The target was the PTS system glucose subfamily IIA component from Bacillota, or possibly one domain of it.

Target sequence: MFTFRRKKQRELYAPLNGCGIALDDVRDEVFSKRLMGDGCAFLPETTSVCSPIDGDLILVADTLHAFGVRSREGIELLIHIGLDTVKLQGKGFQALQSVGTSIKAGTPVISFDSSYLHDATLDMTTMLIVTDCANLKIKEITKGYVNTTDPVIIME

Starting nanobody (VHH), numbered sequentially along its chain: QVQLQESGGGLVQAGGSLRLSCAASGRTSSIKVMGWFRQAPGKEREFVATVLWPDGVKVYADFVKGRFTLSRDNAKNMVYLQMNSLKPEDTAVYYCGAQVRPRLRLRPEDFDYWGQGTQVTVSS

Predicted complex (target, then binder):
């Protein structure tokens, strides 16, 4: 058996700067019970939310609080910004890319108003969910402080 | 295991409005995505609008943004498509579709269940 196929390993980068936490710690059972898939979450320190992987932007919520990216090999990711933020109806969110655009890991896709980071009525916990693993498995998830150049999920 | 039933289609003059409904029954707790596609004669089924269950993320095709509004009633397991400013080009059979595994690519082959469709005809 030859094993130079390390390229089968795929790294998903943090979508923002902040503190990575386990999905189990997210205060929303849709995410913590993995109803949308496995992954991790972040307590954000920045407001520019980036693609975690090279791929195509395939989905942007009409209320701009979520987007989806699909890699060439078929990994699909949902990035959901905040909890219950659909209720903001797009206020304070701005799309920086259009659906159908090819984007690289680290490319800003959606930004949100910086005042939301300090608004005690909002929970801006941001989820990175793997909705299609494309025949890979999640092998490692990193917790703690990260930035957009740090891998946070290793898939193999 | 999931059944979908569309209603609300009909004949309408250009510029008019219709409201389509889709009722889900059966194992509705398994639905991750629910939404609308349409198929005109001689064309492929095309995406119109979806809502991701249960967090309510909505996505619209570019050609219907601003004219169509998707809404849902979780208690009744219903999804609605309010269609305003209808054009003859909107004439099609409208299908309700559902995914029970989350798929973010919104192609017909990514949907697990379909209703029978409801005809919308827009006269000029």
């Amino acid at each position: 058996m030859f094993t130079f196929r390390r390229k089968k390993q795929r790294e998903l980068y943090a979508p923002l700067n902040g503190c990575g936490i386990a999905l189990d710690d997210v205060r929303d059972e849709v995410f913590s019970k993995r109803l949308m898939g496995d992954g991790c979450a972040f307590l954000p320190e920045t407001t520019s939310v980036c693609s975690p992987i090279d791929g195509d932007l395939i989905l942007v919520a009409d209320t701009l609080h979520a987007f989806g990216v699909r890699s060439r090999e078929g990994i699909e990711l949902l990035i959901h910004i905040g909890l219950d933020t659909v209720k903001l109806q797009g206020k304070g969110f701005q799309a920086l890319q259009s659906v159908g655009t090819s984007i690289k890991a680290g490319t800003p896709v959606i930004s949100f108003d910086s005042s939301y980071l300090h608004d005690a009525t909002l929970d801006m916990t941001t989820m990175l969910i793997v909705t299609d693993c494309a025949n890979l498995k999640i092998k490692e998830i990193t917790k703690g402080y990260v930035n957009t150049t740090d891998p946070v999920i290793i898939m193999e | 295991q999931v059944q979908l039933q569309e209603s609300g289609g009909g004949l309408v003059q250009a510029g008019g409005s219709l409201r389509l409904s889709c009722a889900a029954s059966g194992r509705t707790s398994s639905i991750k995505v629910m939404g609308w596609f349409r198929q005109a004669p001689g064309k492929e089924r095309e995406f119109v609008a979806t809502v991701l269950w249960p967090d309510g993320v909505k996505v619209y095709a570019d050609f219907v943004k601003g004219r169509f509004t998707l809404s849902r009633d979780n208690a009744k397991n219903m999804v609605y498509l309010q269609m305003n400013s209808l054009k003859p080009e909107d004439t099609a059979v409208y299908y309700c579709g559902a995914q029970v595994r989350p798929r973010l690519r919104l192609r017909p082959e990514d949907f697990d269940y379909w209703g029978q469709g409801t005809q919308v005809t827009v006269s000029s």

All structures and binding effects described here were computed, and none were measured.

## Variant 1: R105Y

Introducing R105Y in CDR3 was predicted to lower binding sharply relative to the template, meaning the best design so far, here the starting nanobody. Binder Arg105 had rested against target Arg70 despite their like charges. With tyrosine there, the complex could not be modelled reliably, so removing an apparent repulsion brought no benefit. The swap was dropped.

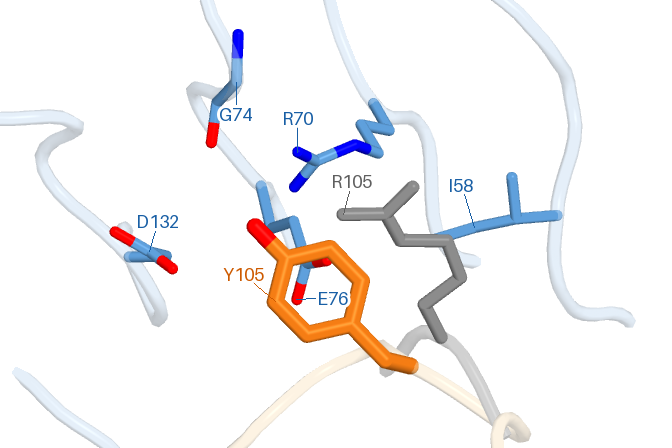
The R105Y variant is overlaid on the template's pose, with the old side chain in gray, the new one in orange, and target residues including Ile58, Arg70 and Glu76 in blue. Here and below, any dashes link polar atoms that lie close in one sampled model; only those that persist from model to model count as bonds in the text.

## Variant 2: P102R

The P102R variant, altered in CDR3, was predicted to associate with the target about as readily as the template. Arginine kept proline's contact with target Met36 and also reached Thr131. Elsewhere, binder Pro54, Asp55 and Leu104 gained contacts with target Leu35, Met36 and Glu76, respectively. The added contacts yielded no clear advantage, and the template retained proline.

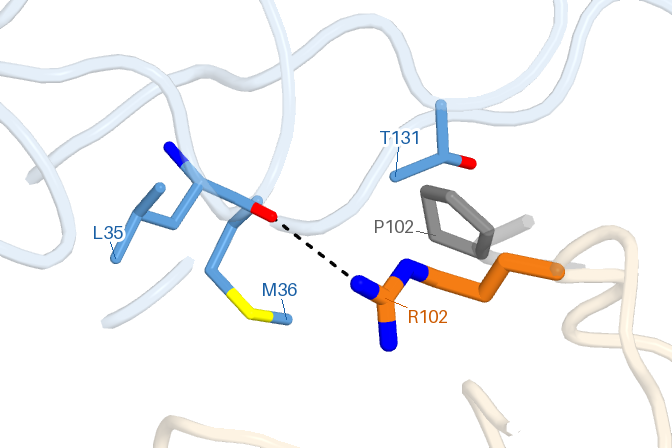
The P102R swap is shown beside target Leu35, Met36 and Thr131.

## Variant 3: L104K

When L104K was applied in CDR3, binding was expected to weaken greatly. Binder Leu104 had nestled against target Ile58, Leu59 and Leu78, while its backbone formed a hydrogen bond to Glu76. The lysine variant had no dependable bound arrangement, plausibly because a charged group is costly to bury among aliphatic side chains. Leucine stayed.

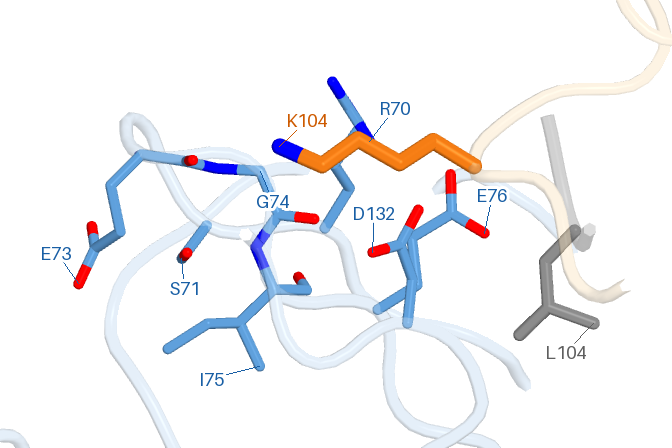
The L104K variant is superimposed on the template's pose, near target residues including Arg70, Glu73, Glu76 and Asp132.

## Variant 4: K58I

Introducing K58I in CDR2 was predicted to raise binding to the target. Both lysine and isoleucine made a backbone-to-backbone hydrogen bond with target Asp62, and the gain in contact lay elsewhere, between binder Leu104 and target Glu76. The benefit may therefore have been indirect: β-branched isoleucine favors an extended backbone and could have steadied this segment against the target. This variant became the template.

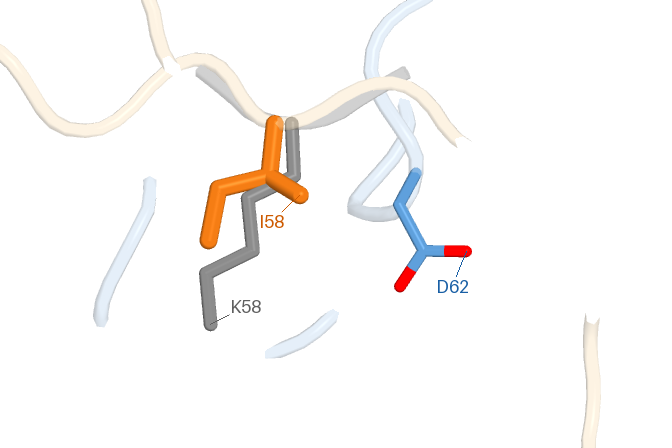
The K58I swap is shown next to target Asp62.

## Variant 5: L104K

The L104K variant, now built with Ile58 in the binder, was predicted to associate far less readily than the template. Leucine had contacted target Ile58, Leu59, Glu76 and Leu78, whereas lysine again left the binder without a credible placement. The change in CDR2 had apparently not relaxed the need for a nonpolar residue here, and the swap was discarded.

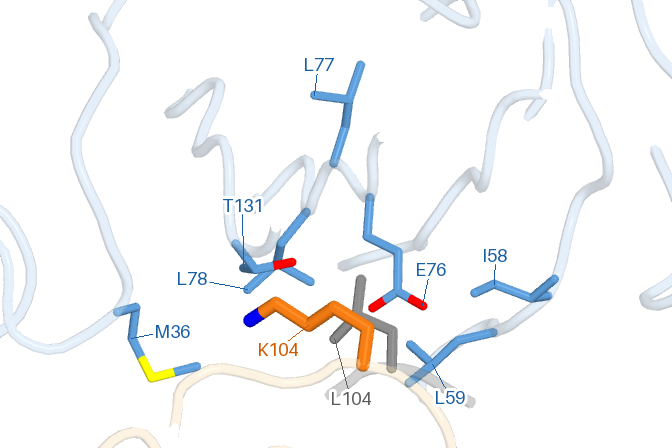
The L104K swap is shown among target residues including Ile58, Leu59, Glu76 and Leu78.

## Variant 6: P54I

When P54I was applied in CDR2, the hold on the target was expected to weaken. Isoleucine preserved proline's contact with target Val30 and added Leu35, but binder Val57 lost its contact with target Ala66. Proline restricts the backbone, so its removal may have altered the loop enough to outweigh the new nonpolar contact. The template kept Pro54.

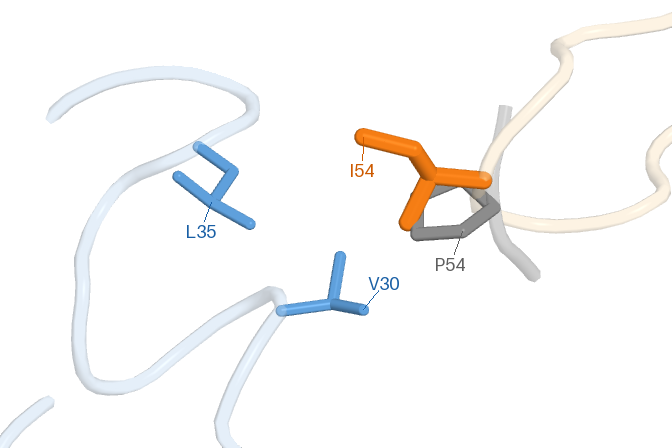
The P54I swap is shown with target Val30 and Leu35.

## Variant 7: R105N

Introducing R105N was predicted to reduce binding substantially. In the current template, binder Arg105 lay against target Ile58 and Arg70 and formed a salt bridge with Glu76, which probably offset the nearby positive charge. Short, neutral asparagine offered neither the same reach nor an ionic partner for that glutamate. No trustworthy complex emerged, and the swap was set aside.

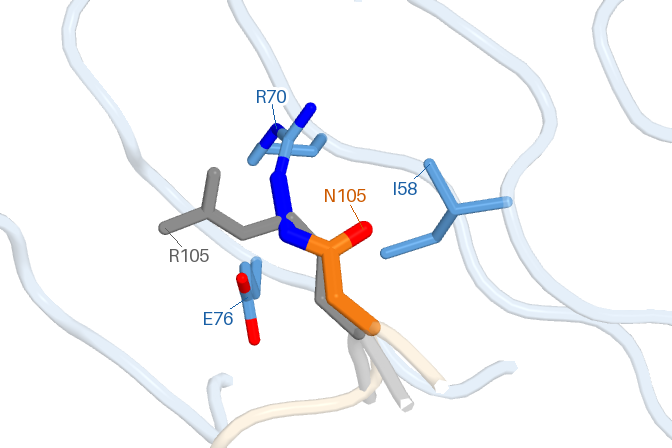
The R105N swap is shown near target Ile58, Arg70 and Glu76.

## Variant 8: R105D

The R105D variant was computed to associate much less readily than the template. Aspartate could in principle have paired with target Arg70, but it gave up arginine's salt bridge and brought a negative charge toward target Glu76. That explanation remained an inference, because the variant's position on the target was uncertain. Arginine was retained.

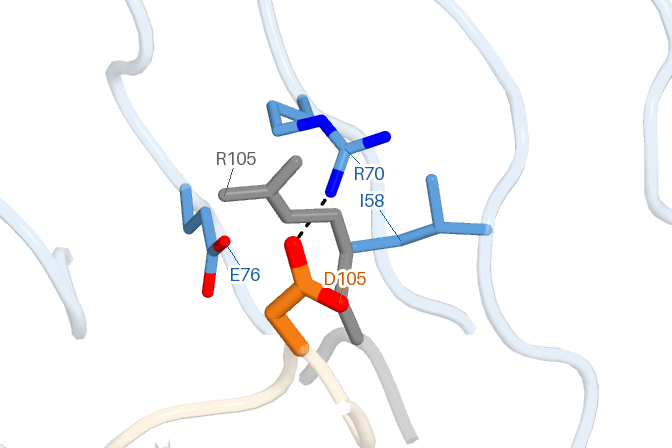
The R105D swap is shown alongside target Ile58, Arg70 and Glu76.

## Variant 9: D55N

When D55N was applied in CDR2, binding was expected to fall steeply. Binder Asp55 had pressed against target His80 and formed a hydrogen bond with it. Asparagine lost that bond and only grazed target Val30, Phe31, Met36, Leu78 and His80. It seemed to have surrendered a polar interaction without gaining useful packing in a largely hydrophobic patch. The template was unchanged.

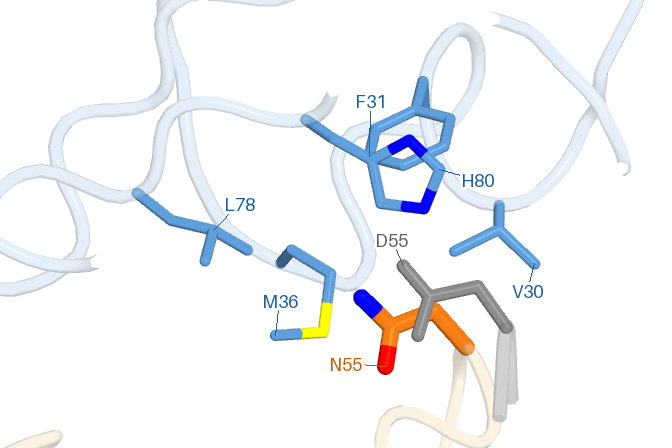
The D55N swap is shown amid target Val30, Phe31, Met36, Leu78 and His80.

## Variant 10: P54F

Introducing P54F was predicted to lower binding severely. Binder Pro54 had sat against target Val30, but no reliable binding mode was found with phenylalanine. Together with the milder loss from isoleucine, this suggested that the loop depended on proline's compact, constrained shape and tolerated an aromatic ring especially poorly. The swap was not kept.

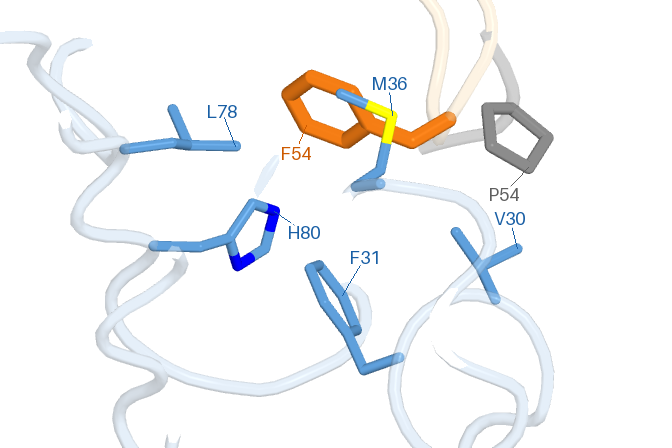
The P54F swap is shown with target Val30, Phe31, Met36, Leu78 and His80.

## Variant 11: W53Y

The W53Y variant, changed in CDR2, was predicted to associate far less readily than the template. Tryptophan and tyrosine each merely brushed target Met36, so the contacts did not explain the loss. The larger indole ring may have supported the binder's own loop structure. Trp53 remained in the template.

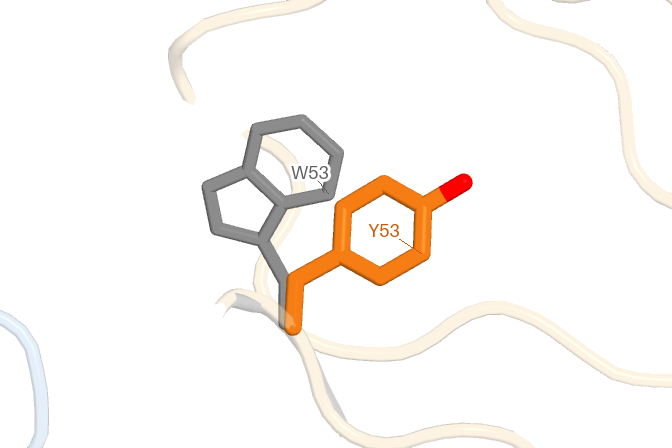
The W53Y swap is shown with no target residue close enough to be drawn.

## Variant 12: V59Y

When V59Y was applied in CDR2, the interaction was expected to weaken greatly. Binder Val59 had made a nonpolar contact with target Leu59, and the tyrosine variant could not be placed with any certainty. A bulky phenol may have been too large for a site that suited a small, branched side chain. Valine was kept.

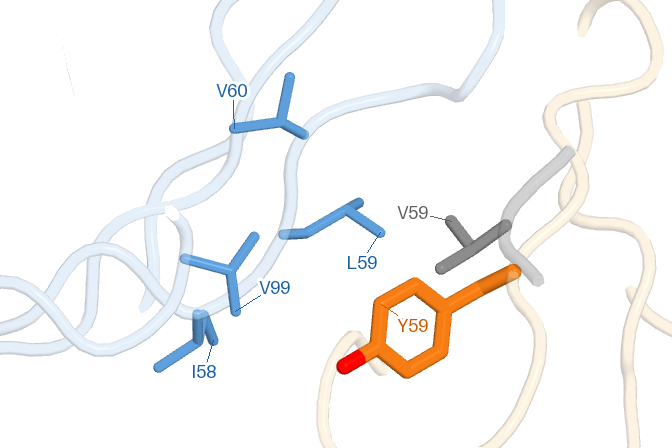
The V59Y swap is shown beside target Ile58, Leu59, Val60 and Val99.

## Variant 13: R105S

Introducing R105S was predicted to lower binding, though less drastically than the earlier swaps at this position. Serine formed a hydrogen bond to target Arg70 and, through its backbone, to Glu76, but lost arginine's packing and salt bridge. Binder Arg107 also came near the like-charged target Arg70, and binder Val57 lost contact with target Ala66. The new hydrogen bonds appeared to compensate only in part, and Arg105 stayed in the template.

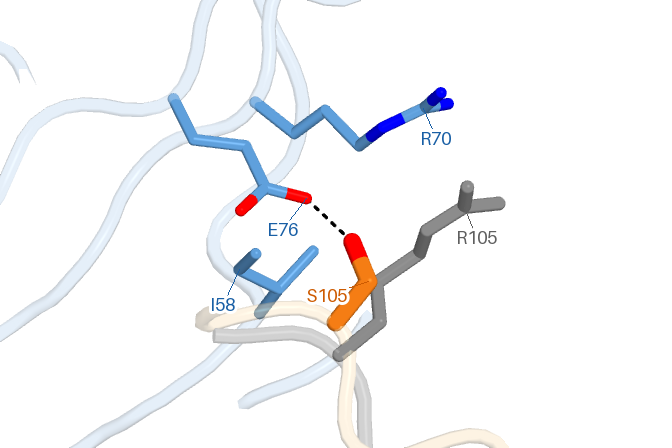
The R105S swap is shown with target Ile58, Arg70 and Glu76.

## Variant 14: I58S

The I58S variant was computed to associate much less readily than the template. Binder Ile58 had been linked to target Asp62 through a backbone hydrogen bond, which serine could also make in principle, yet no convincing complex was obtained. The order of isoleucine, then lysine, then serine suggested that side-chain bulk and backbone preference helped to position this stretch of CDR2. Isoleucine was carried forward.

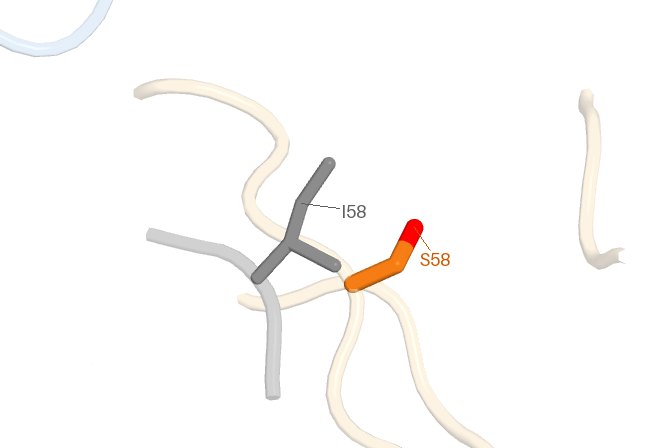
The I58S swap is shown without target residues, as none lay near enough to draw.

## Variant 15: L104M

When L104M was applied, binding was expected to drop sharply. Leucine had fitted against target Ile58, Leu59, Glu76 and Leu78, whereas the methionine variant had no well-defined placement. Hydrophobicity alone therefore seemed insufficient. Methionine and lysine are both flexible and unbranched, and their shared outcome pointed to a need for leucine's shape. The template kept Leu104.

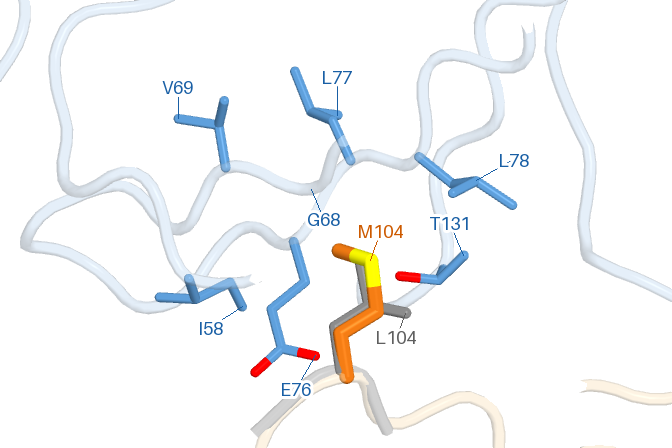
The L104M swap is shown among target residues including Ile58, Glu76, Leu78 and Thr131.

## Variant 16: D55L

Introducing D55L was predicted to raise binding greatly. Leucine gave up aspartate's hydrogen bond to target His80 but still lay against that residue, and it added contacts with target Val30, Phe31 and Met36. Binder Leu104 lost its packing against target Glu76. Leucine probably filled the hydrophobic patch that asparagine had only skimmed, while avoiding the cost of stripping water from a charged group. This variant became the template.

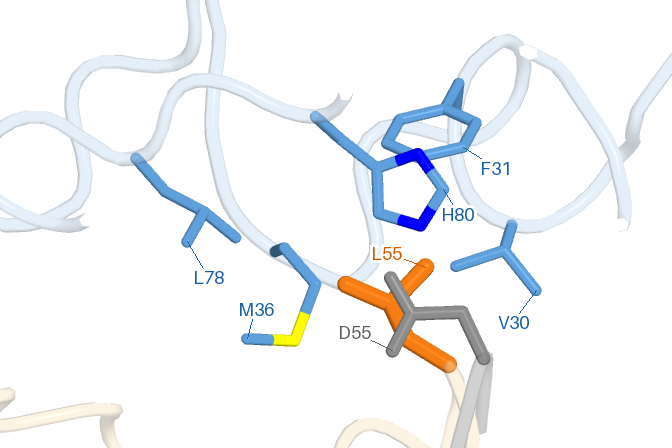
The D55L swap is shown amid target Val30, Phe31, Met36, Leu78 and His80.

## Final design

The best design overall carried K58I and D55L. It was predicted to bind far better than the starting nanobody, and its interface was modelled with confidence.

Final sequence: QVQLQESGGGLVQAGGSLRLSCAASGRTSSIKVMGWFRQAPGKEREFVATVLWPLGVIVYADFVKGRFTLSRDNAKNMVYLQMNSLKPEDTAVYYCGAQVRPRLRLRPEDFDYWGQGTQVTVSS

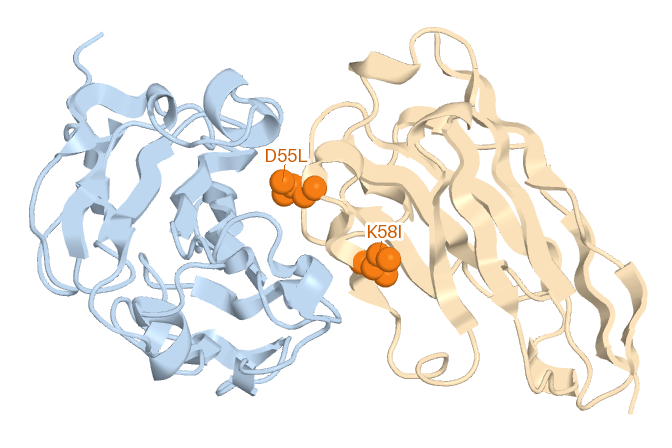
The whole final complex is shown with the target in pale blue, the binder in pale orange, and the side chains changed by D55L and K58I as orange spheres.

## What the predictions favored

In CDR2, the predictions favored leucine at position 55, set against target Val30, Phe31, Met36 and His80. They also favored retaining Trp53, the constrained Pro54 and the small, branched Val59, and they preferred isoleucine at position 58, whose backbone bonded to target Asp62. In CDR3, they favored Leu104 against target Ile58, Leu59 and Leu78, and a long, positive Arg105 paired with target Glu76. Position 102 accepted either proline or arginine.

Other parts of the final interface were never varied. Binder Lys32 formed a hydrogen bond to the backbone of target Leu35, and binder Arg103 formed a salt bridge with target Asp132. Binder Leu52, Val57 and Tyr60 supplied further packing.

The predictions disfavored aromatic bulk at binder positions 54 and 59, tyrosine at 53, asparagine at 55, serine at 58, flexible unbranched chains at 104 and every replacement tried at 105. Overall, they favored closely fitting aliphatic side chains on the target's hydrophobic patches, with the neighboring backbone hydrogen bonds and salt bridges preserved.